# Substitutions in a nanobody against a DUF1934 protein

The target is a DUF1934 domain-containing protein from Prevotellamassilia.

Target sequence: MKKIKIESSLLTHTEHGEERIENQTEGHCEVGEHGVRLTFDELEENRHTVWVIADGLAECRRSGDVTSRFVFVPQRMLEAPYVIHGQTLPMQLYTHALSLKLSPKGGRCEIRYTLLQGGQAVADNHLELRFTFL

Starting nanobody, numbered sequentially along the chain: QVQLAESGGGLVQPGGSLRLSCSASGGLSGINSVGWYRQAPGKQRELVASINLYRKPTTNYADSVKGRFTISRDNVEKRVYLEMNNLKPEDTAVYYCNALRYMREYWGQGTQVTVSS

Predicted starting complex, target first:
């Protein structure tokens, strides 16, 4: 496992307009035969996040103050249950595009996807996730 | 950036009532769910009540407050309220609102509720 700096940028479009949300933290990266596994904590250690990213597939699992599993497969709509406030929110996501580019210094993942709730689109998202070996 | 603000806390006698308010900068747009938590000194933060704001609102309550507390939304003032009736000394705590907006979680700074004679 190598220590990394993680930077994220989410551009989200909703019926209420556009917003860009940026975050930076540190974590760890394991480089495997078929992709990478990124681990980091958020929100003062109240949230643990694990990304597994490979060609054609990404998964984001969160635990702690929330529980969620987002799976990104291009051109597929998948269930994305989200547990918060004592309730399970029935979410879905549709992935338009997913790319992973690796280099000796780190990598970059881009995901374009639509979030749905009850089958109705609520957000169009462009996530950029960059990690740099420290 | 969304900022949450709680108000309505204070000192009240046992059996009394208070109404807490949670407001968000920019209003409630994009907020899917709001939870009220409380934390007494030396204890872990616990969920007290929650309201799902998507399509058909639904509510959830901790057993210790069922029948005494009511969570609600006011679309005109763009706030979420926690009405607390028949208050007991064991309800003494700092109360926090937590909002989920586009799958991102936000906390307020908290408001003190003290139930004492």
């Amino acid at each position: 496992m190598k220590k990394i700096k993680i930077e994220s940028s989410l551009l989200t479009h909703t019926e209420h307009g556009e917003e860009r949300i940026e975050n930076q933290t540190e974590g760890h990266c394991e480089v495997g035969e078929h992709g990478v596994r990124l681990t980091f904590d958020e929100l003062e250690e109240n949230r643990h996040t694990v990304w597994v990213i490979a060609d054609g597939l990404a998964e984001c699992r969160r635990s702690g103050d929330v529980t969620s599993r987002f799976v990104f497969v291009p051109q597929r709509m998948l269930e994305a249950p989200y547990v918060i406030h004592g309730q399970t929110l029935p979410m879905q996501l549709y992935t338009h595009a997913l790319s992973l580019k690796l280099s000796p210094k780190g990598g970059r993942c881009e995901i374009r996807y639509t979030l749905l709730q009850g089958g109705q689109a609520v957000a169009d998202n462009h996530l950029e996730l960059r990690f740099t070996f420290l | 950036q969304v900022q949450l603000a709680e108000s309505g806390g204070g000192l009240v006698q046992p059996g009394g009532s208070l109404r807490l308010s949670c407001s968000a900068s920019g209003g409630l747009s994009g907020i899917n769910s709001v939870g009220w938590y409380r934390q007494a000194p030396g204890k872990q933060r616990e969920l007290v009540a929650s309201i799902n704001l998507y399509r058909k609102p639904t509510t959830n309550y901790a057993d210790s407050v069922k029948g005494r507390f009511t969570i609600s939304r006011d679309n005109v003032e763009k706030r979420v309220y926690l009405e607390m009736n028949n208050l007991k000394p064991e309800d003494t705590a700092v109360y926090y609102c937590n909002a989920l907006r586009y799958m991102r979680e936000y906390w307020g700074q908290g408001t003190q509720v003290t139930v004492s004679s």

All structures and binding outcomes here are computed predictions, not measurements.

## L to F at position 100

The predicted consequence of L to F at position 100, in CDR3, is stronger binding. Leucine packs on target strand residues Y82 and I84. Phenylalanine keeps both and also reaches V66 and H85, so its broad ring probably covers this largely hydrophobic patch more fully, although binder S50 loses hydrogen bonds to target H85 and Q87. This candidate becomes the parent, the design on which further substitutions are made.

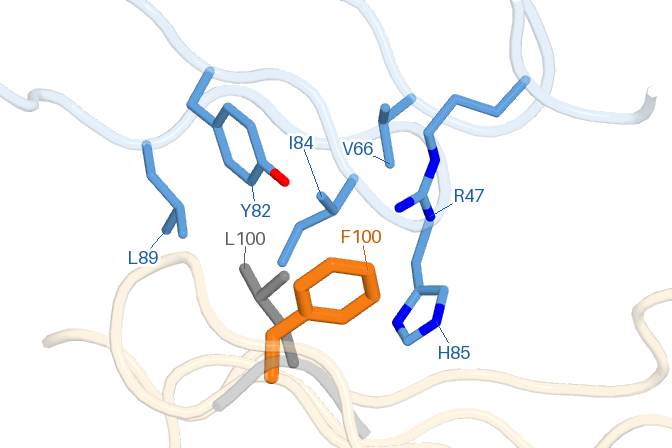
L to F at position 100 near target V66, Y82, I84 and H85, with the old side chain gray, the new one orange and target residues blue. Each close-up shows one of several predicted models, with close polar atoms joined by dashes; the text counts only contacts that most of the models share.

## Y to R at position 54

If Y to R at position 54 is introduced, binding is expected to weaken. This CDR2 tyrosine lies against target L89, P90 and Q117, whereas arginine only grazes L89. A flexible, charged side chain seems a poor replacement for a flat ring on this uncharged surface. The parent keeps Y54.

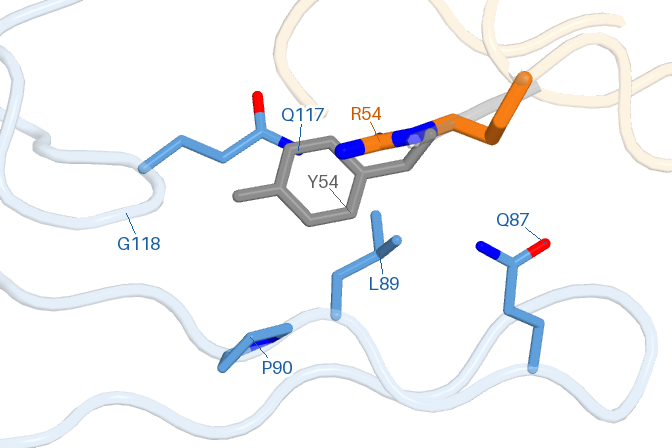
Y to R at position 54, with target L89, P90 and Q117.

## Y to M at position 102

With Y to M at position 102, the predicted association deteriorates sharply. The parent's CDR3 tyrosine packs on target V122, but the methionine candidate cannot be placed reliably on the target, so it offers no contacts to compare. Y102 stays.

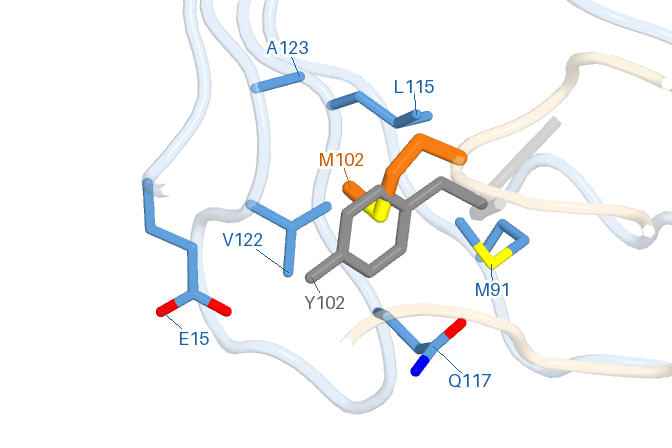
Y to M at position 102, laid onto the parent's pose, with target L115, Q117 and V122.

## M to G at position 103

The model says M to G at position 103 weakens the interface. This CDR3 methionine sits among target F70, Y82, M91 and L115, a hydrophobic cluster on the strands. Glycine, with no side chain, hardly reaches them, which probably leaves the site unfilled and may loosen the loop. The parent is unchanged.

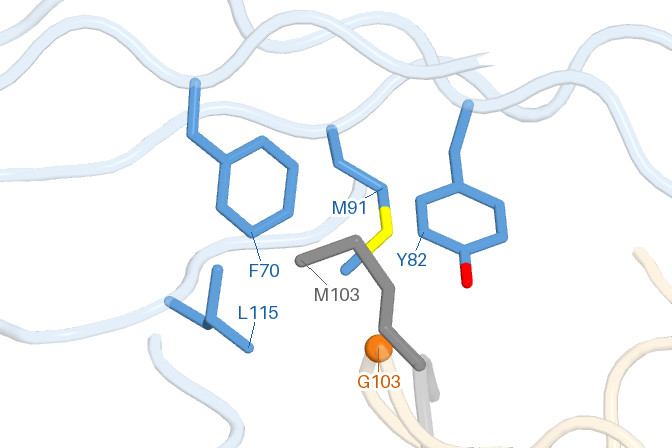
M to G at position 103, with target F70, Y82, M91 and L115.

## N to E at position 98

For N to E at position 98, in CDR3, the computed result is roughly preserved binding. Both side chains hydrogen-bond to target H85. Glutamate also brings a negative charge near target D65, which may cancel any benefit. N98 is retained.

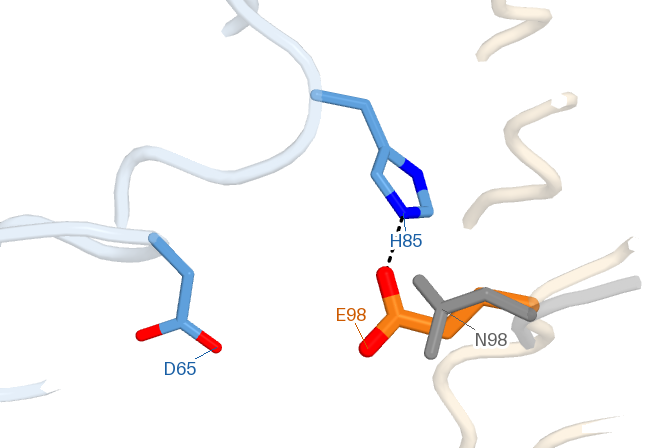
N to E at position 98, with target D65 and H85.

## N to D at position 32

If N to D at position 32 is made in CDR1, binding is predicted to improve. Like asparagine, the similarly shaped aspartate packs on target L89 and hydrogen-bonds to Q117, so its own contacts do not explain the gain. Elsewhere, binder Y102 picks up packing on target T14 and a hydrogen bond to E15, which may contribute. The candidate is the new parent.

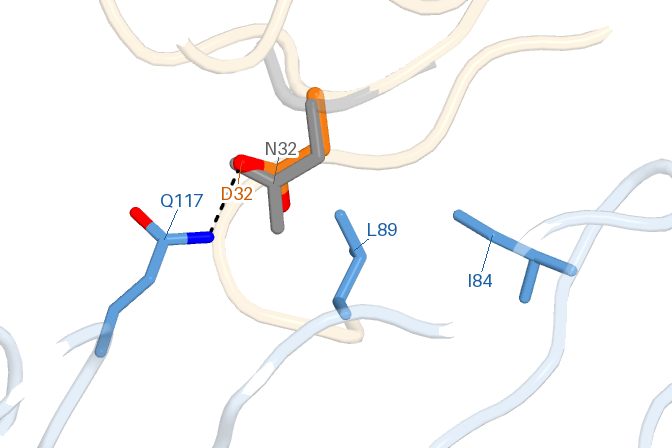
N to D at position 32, with target L89 and Q117.

## Y to D at position 106

With Y to D at position 106, the modelled association becomes far poorer. This CDR3 tyrosine hydrogen-bonds to target E19, while the aspartate candidate has no dependable pose. A short acidic side chain would plausibly lose that bond and repel the glutamate. Y106 remains.

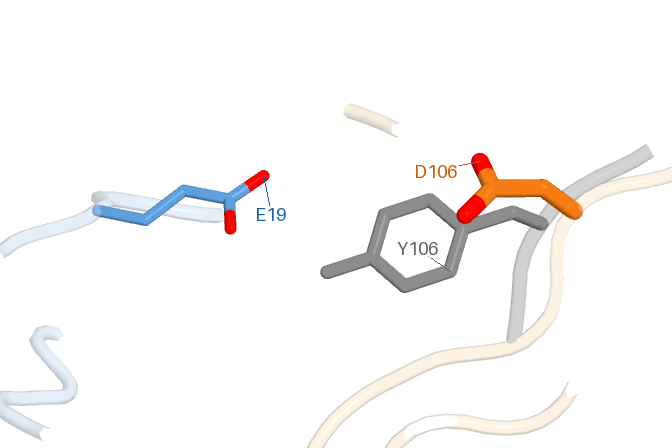
Y to D at position 106, with target E19.

## Y to N at position 102

According to the model, Y to N at position 102 weakens the interface. In the current parent, tyrosine packs on target T14 and V122 and hydrogen-bonds to E15. Asparagine bonds to target T12 instead, and the pose shifts, with binder F100 losing its packing on target Y82 and binder M103 its packing on target M91. The ring may help to seat the whole CDR3 loop, and the parent keeps it.

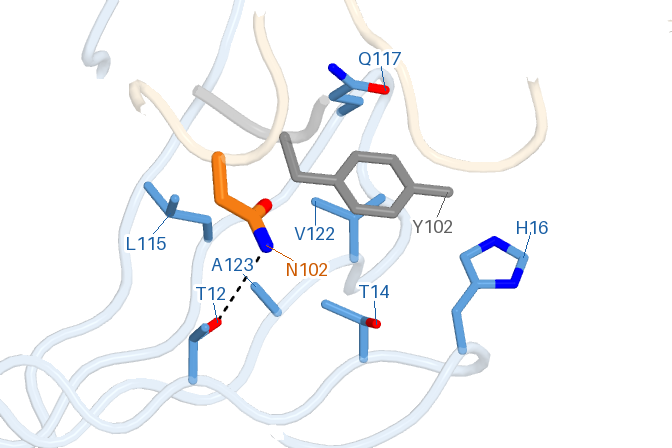
Y to N at position 102, with target T12, T14 and V122.

## Y to M at position 102, alongside D32

The predicted consequence of Y to M at position 102, now in the parent carrying D32, is much weaker binding. Methionine gives up the tyrosine's contacts and merely brushes target T12, L115 and A123, while binder F100 comes away from target Y82. Hydrophobic character alone appears insufficient here. The substitution is dropped.

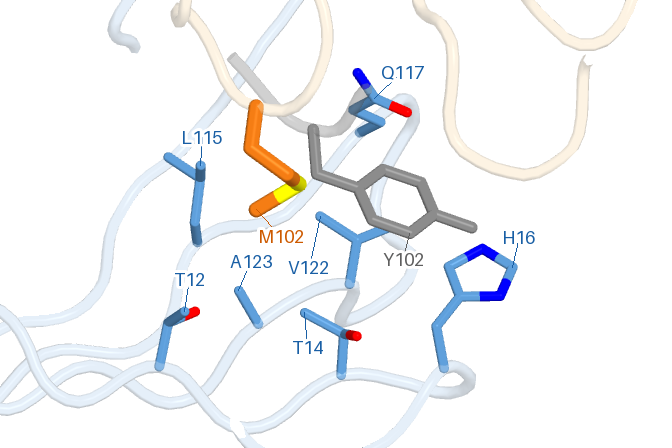
Y to M at position 102, with target T12, T14, L115, V122 and A123.

## N to T at position 52

If N to T at position 52 enters CDR2, binding is expected to fall. Asparagine both hydrogen-bonds to and packs on target Q87. The shorter, branched threonine keeps the bond but loses the packing, suggesting that surface contact matters at this position. The parent stays as it is.

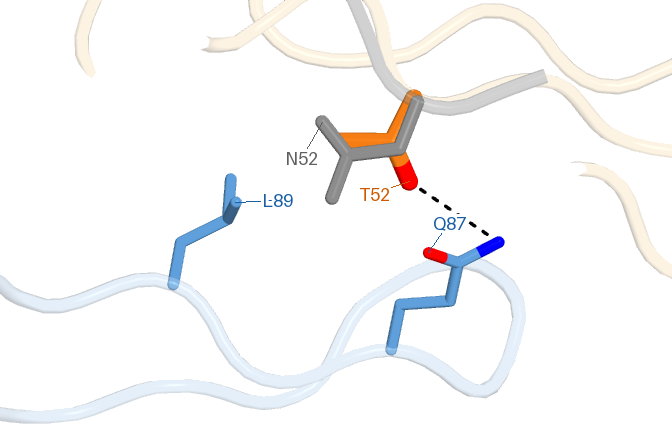
N to T at position 52, with target Q87 and L89.

## Y to H at position 102

With Y to H at position 102, the computed association deteriorates greatly. Histidine packs on target I21 and makes none of the tyrosine's contacts with T14, E15 or V122. A smaller, more polar ring seems unable to hold the same place, so Y102 is kept.

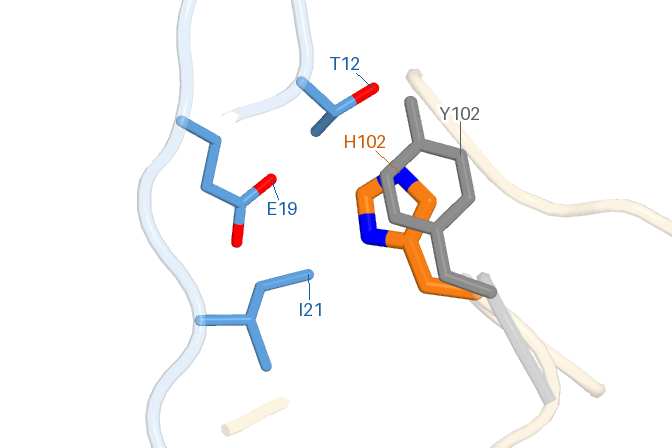
Y to H at position 102, with the parent laid onto the new pose, showing target T12, E19 and I21.

## R to H at position 101

The model says R to H at position 101, in CDR3, weakens the interface. Arginine packs on target loop residue H16, and histidine keeps that contact while adding T14, so the contacts do not account for the decline. Losing a positive charge near the acidic target residues E15 and E19 is one possible cause. R101 stays.

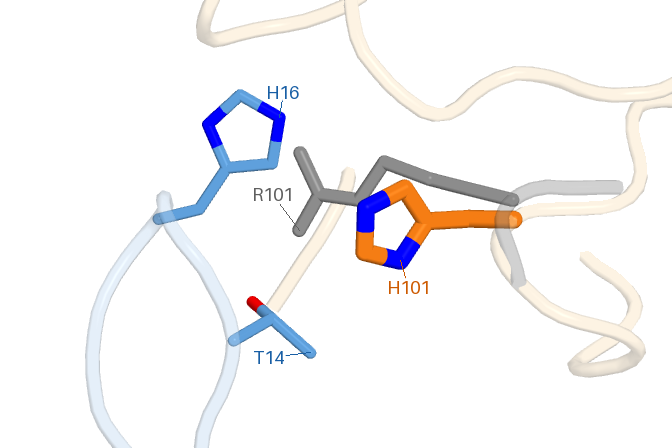
R to H at position 101, with target T14 and H16.

## S to K at position 29 and Y to W at position 102

The predicted effect of S to K at position 29 together with Y to W at position 102 is far weaker binding. In the parent, the CDR1 serine only skims target H16, while the tyrosine engages T14, E15 and V122. The candidate finds no reliable pose. Earlier results cast suspicion on position 102, but neither substitution is tested alone, and both are discarded.

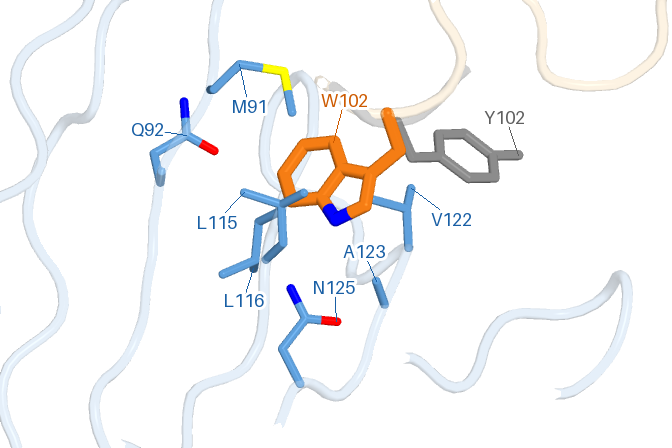
Y to W at position 102, laid onto the parent's pose, with target M91, L115 and V122.

## N to F at position 52 and M to V at position 103

If N to F at position 52 and M to V at position 103 are introduced together, binding is predicted to improve. F52 gives up the hydrogen bond to target Q87 but packs on both Q87 and L89. V103 no longer reaches target F70 yet, unlike glycine, still packs on Y82, M91 and L115. Binder Y102 trades target T14 and E15 for Q117, so those loop contacts appear dispensable. The gain cannot be assigned to either substitution, and both pass into the new parent.

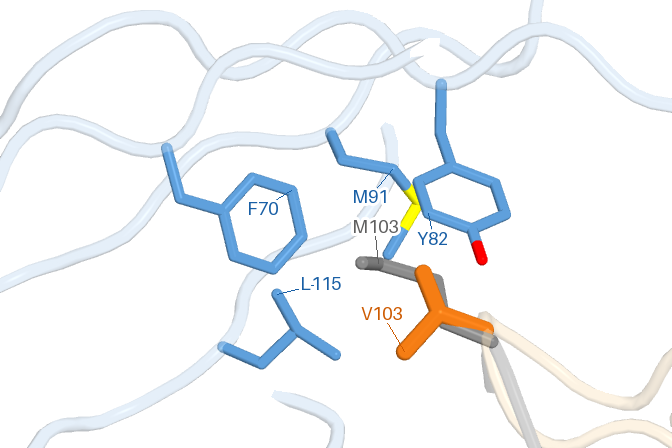
M to V at position 103, with target F70, Y82, M91 and L115.

## E to D at position 105

With E to D at position 105, in CDR3, the modelled association improves. Both acids form a salt bridge with target R47 and sit near the like charge of target D65. The shorter side chain may position its charge better, but the unchanged contacts leave the reason open. The substitution is carried forward.

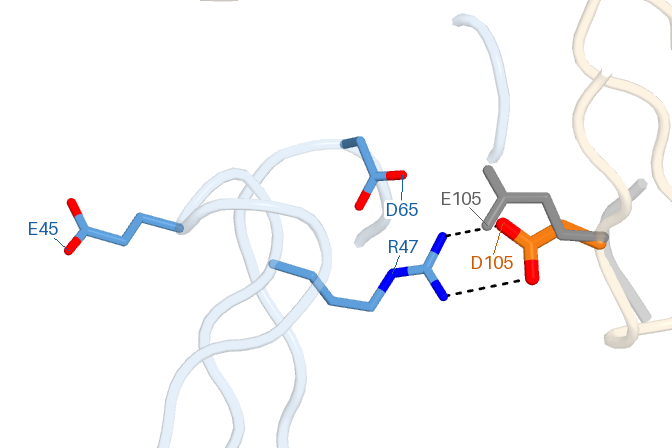
E to D at position 105, with target R47 and D65.

## What the predictions favor for this target

The best design carries D32, F52, F100, V103 and D105. It is predicted to bind far better than the starting nanobody, with a confidently modelled interface.

Final sequence: QVQLAESGGGLVQPGGSLRLSCSASGGLSGIDSVGWYRQAPGKQRELVASIFLYRKPTTNYADSVKGRFTISRDNVEKRVYLEMNNLKPEDTAVYYCNAFRYVRDYWGQGTQVTVSS

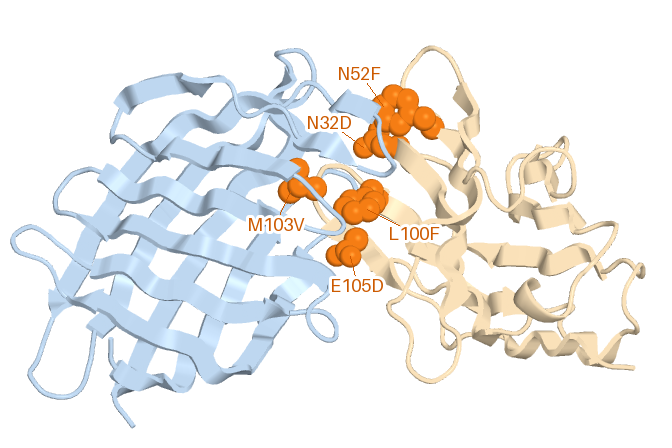
The final complex, with the target pale blue, the binder pale orange and the side chains that differ from the start as orange spheres.

The predictions favor a binder that covers the target's exposed hydrophobic residues. Phenylalanine at position 100 suits target V66, Y82, I84 and H85, and position 103 wants a hydrophobic side chain against target Y82, M91 and L115. In CDR2, tyrosine at 54 covers target L89, P90 and Q117, while phenylalanine at 52, tested only with V103, lies on Q87 and L89. Position 102 favors tyrosine, beside target V122, over every replacement tried.

Around this core, the predictions favor aspartate at 32 for target Q117, aspartate at 105 for R47, tyrosine at 106 for E19 and arginine at 101 beside H16. Target H85 is held by binder S33, Y37, L47, S50 and N98, of which only the last is varied, with no gain from glutamate.

The changes to avoid are replacing Y102, emptying position 103, placing an acid at 106 next to target E19, and substituting threonine at 52, arginine at 54 or histidine at 101.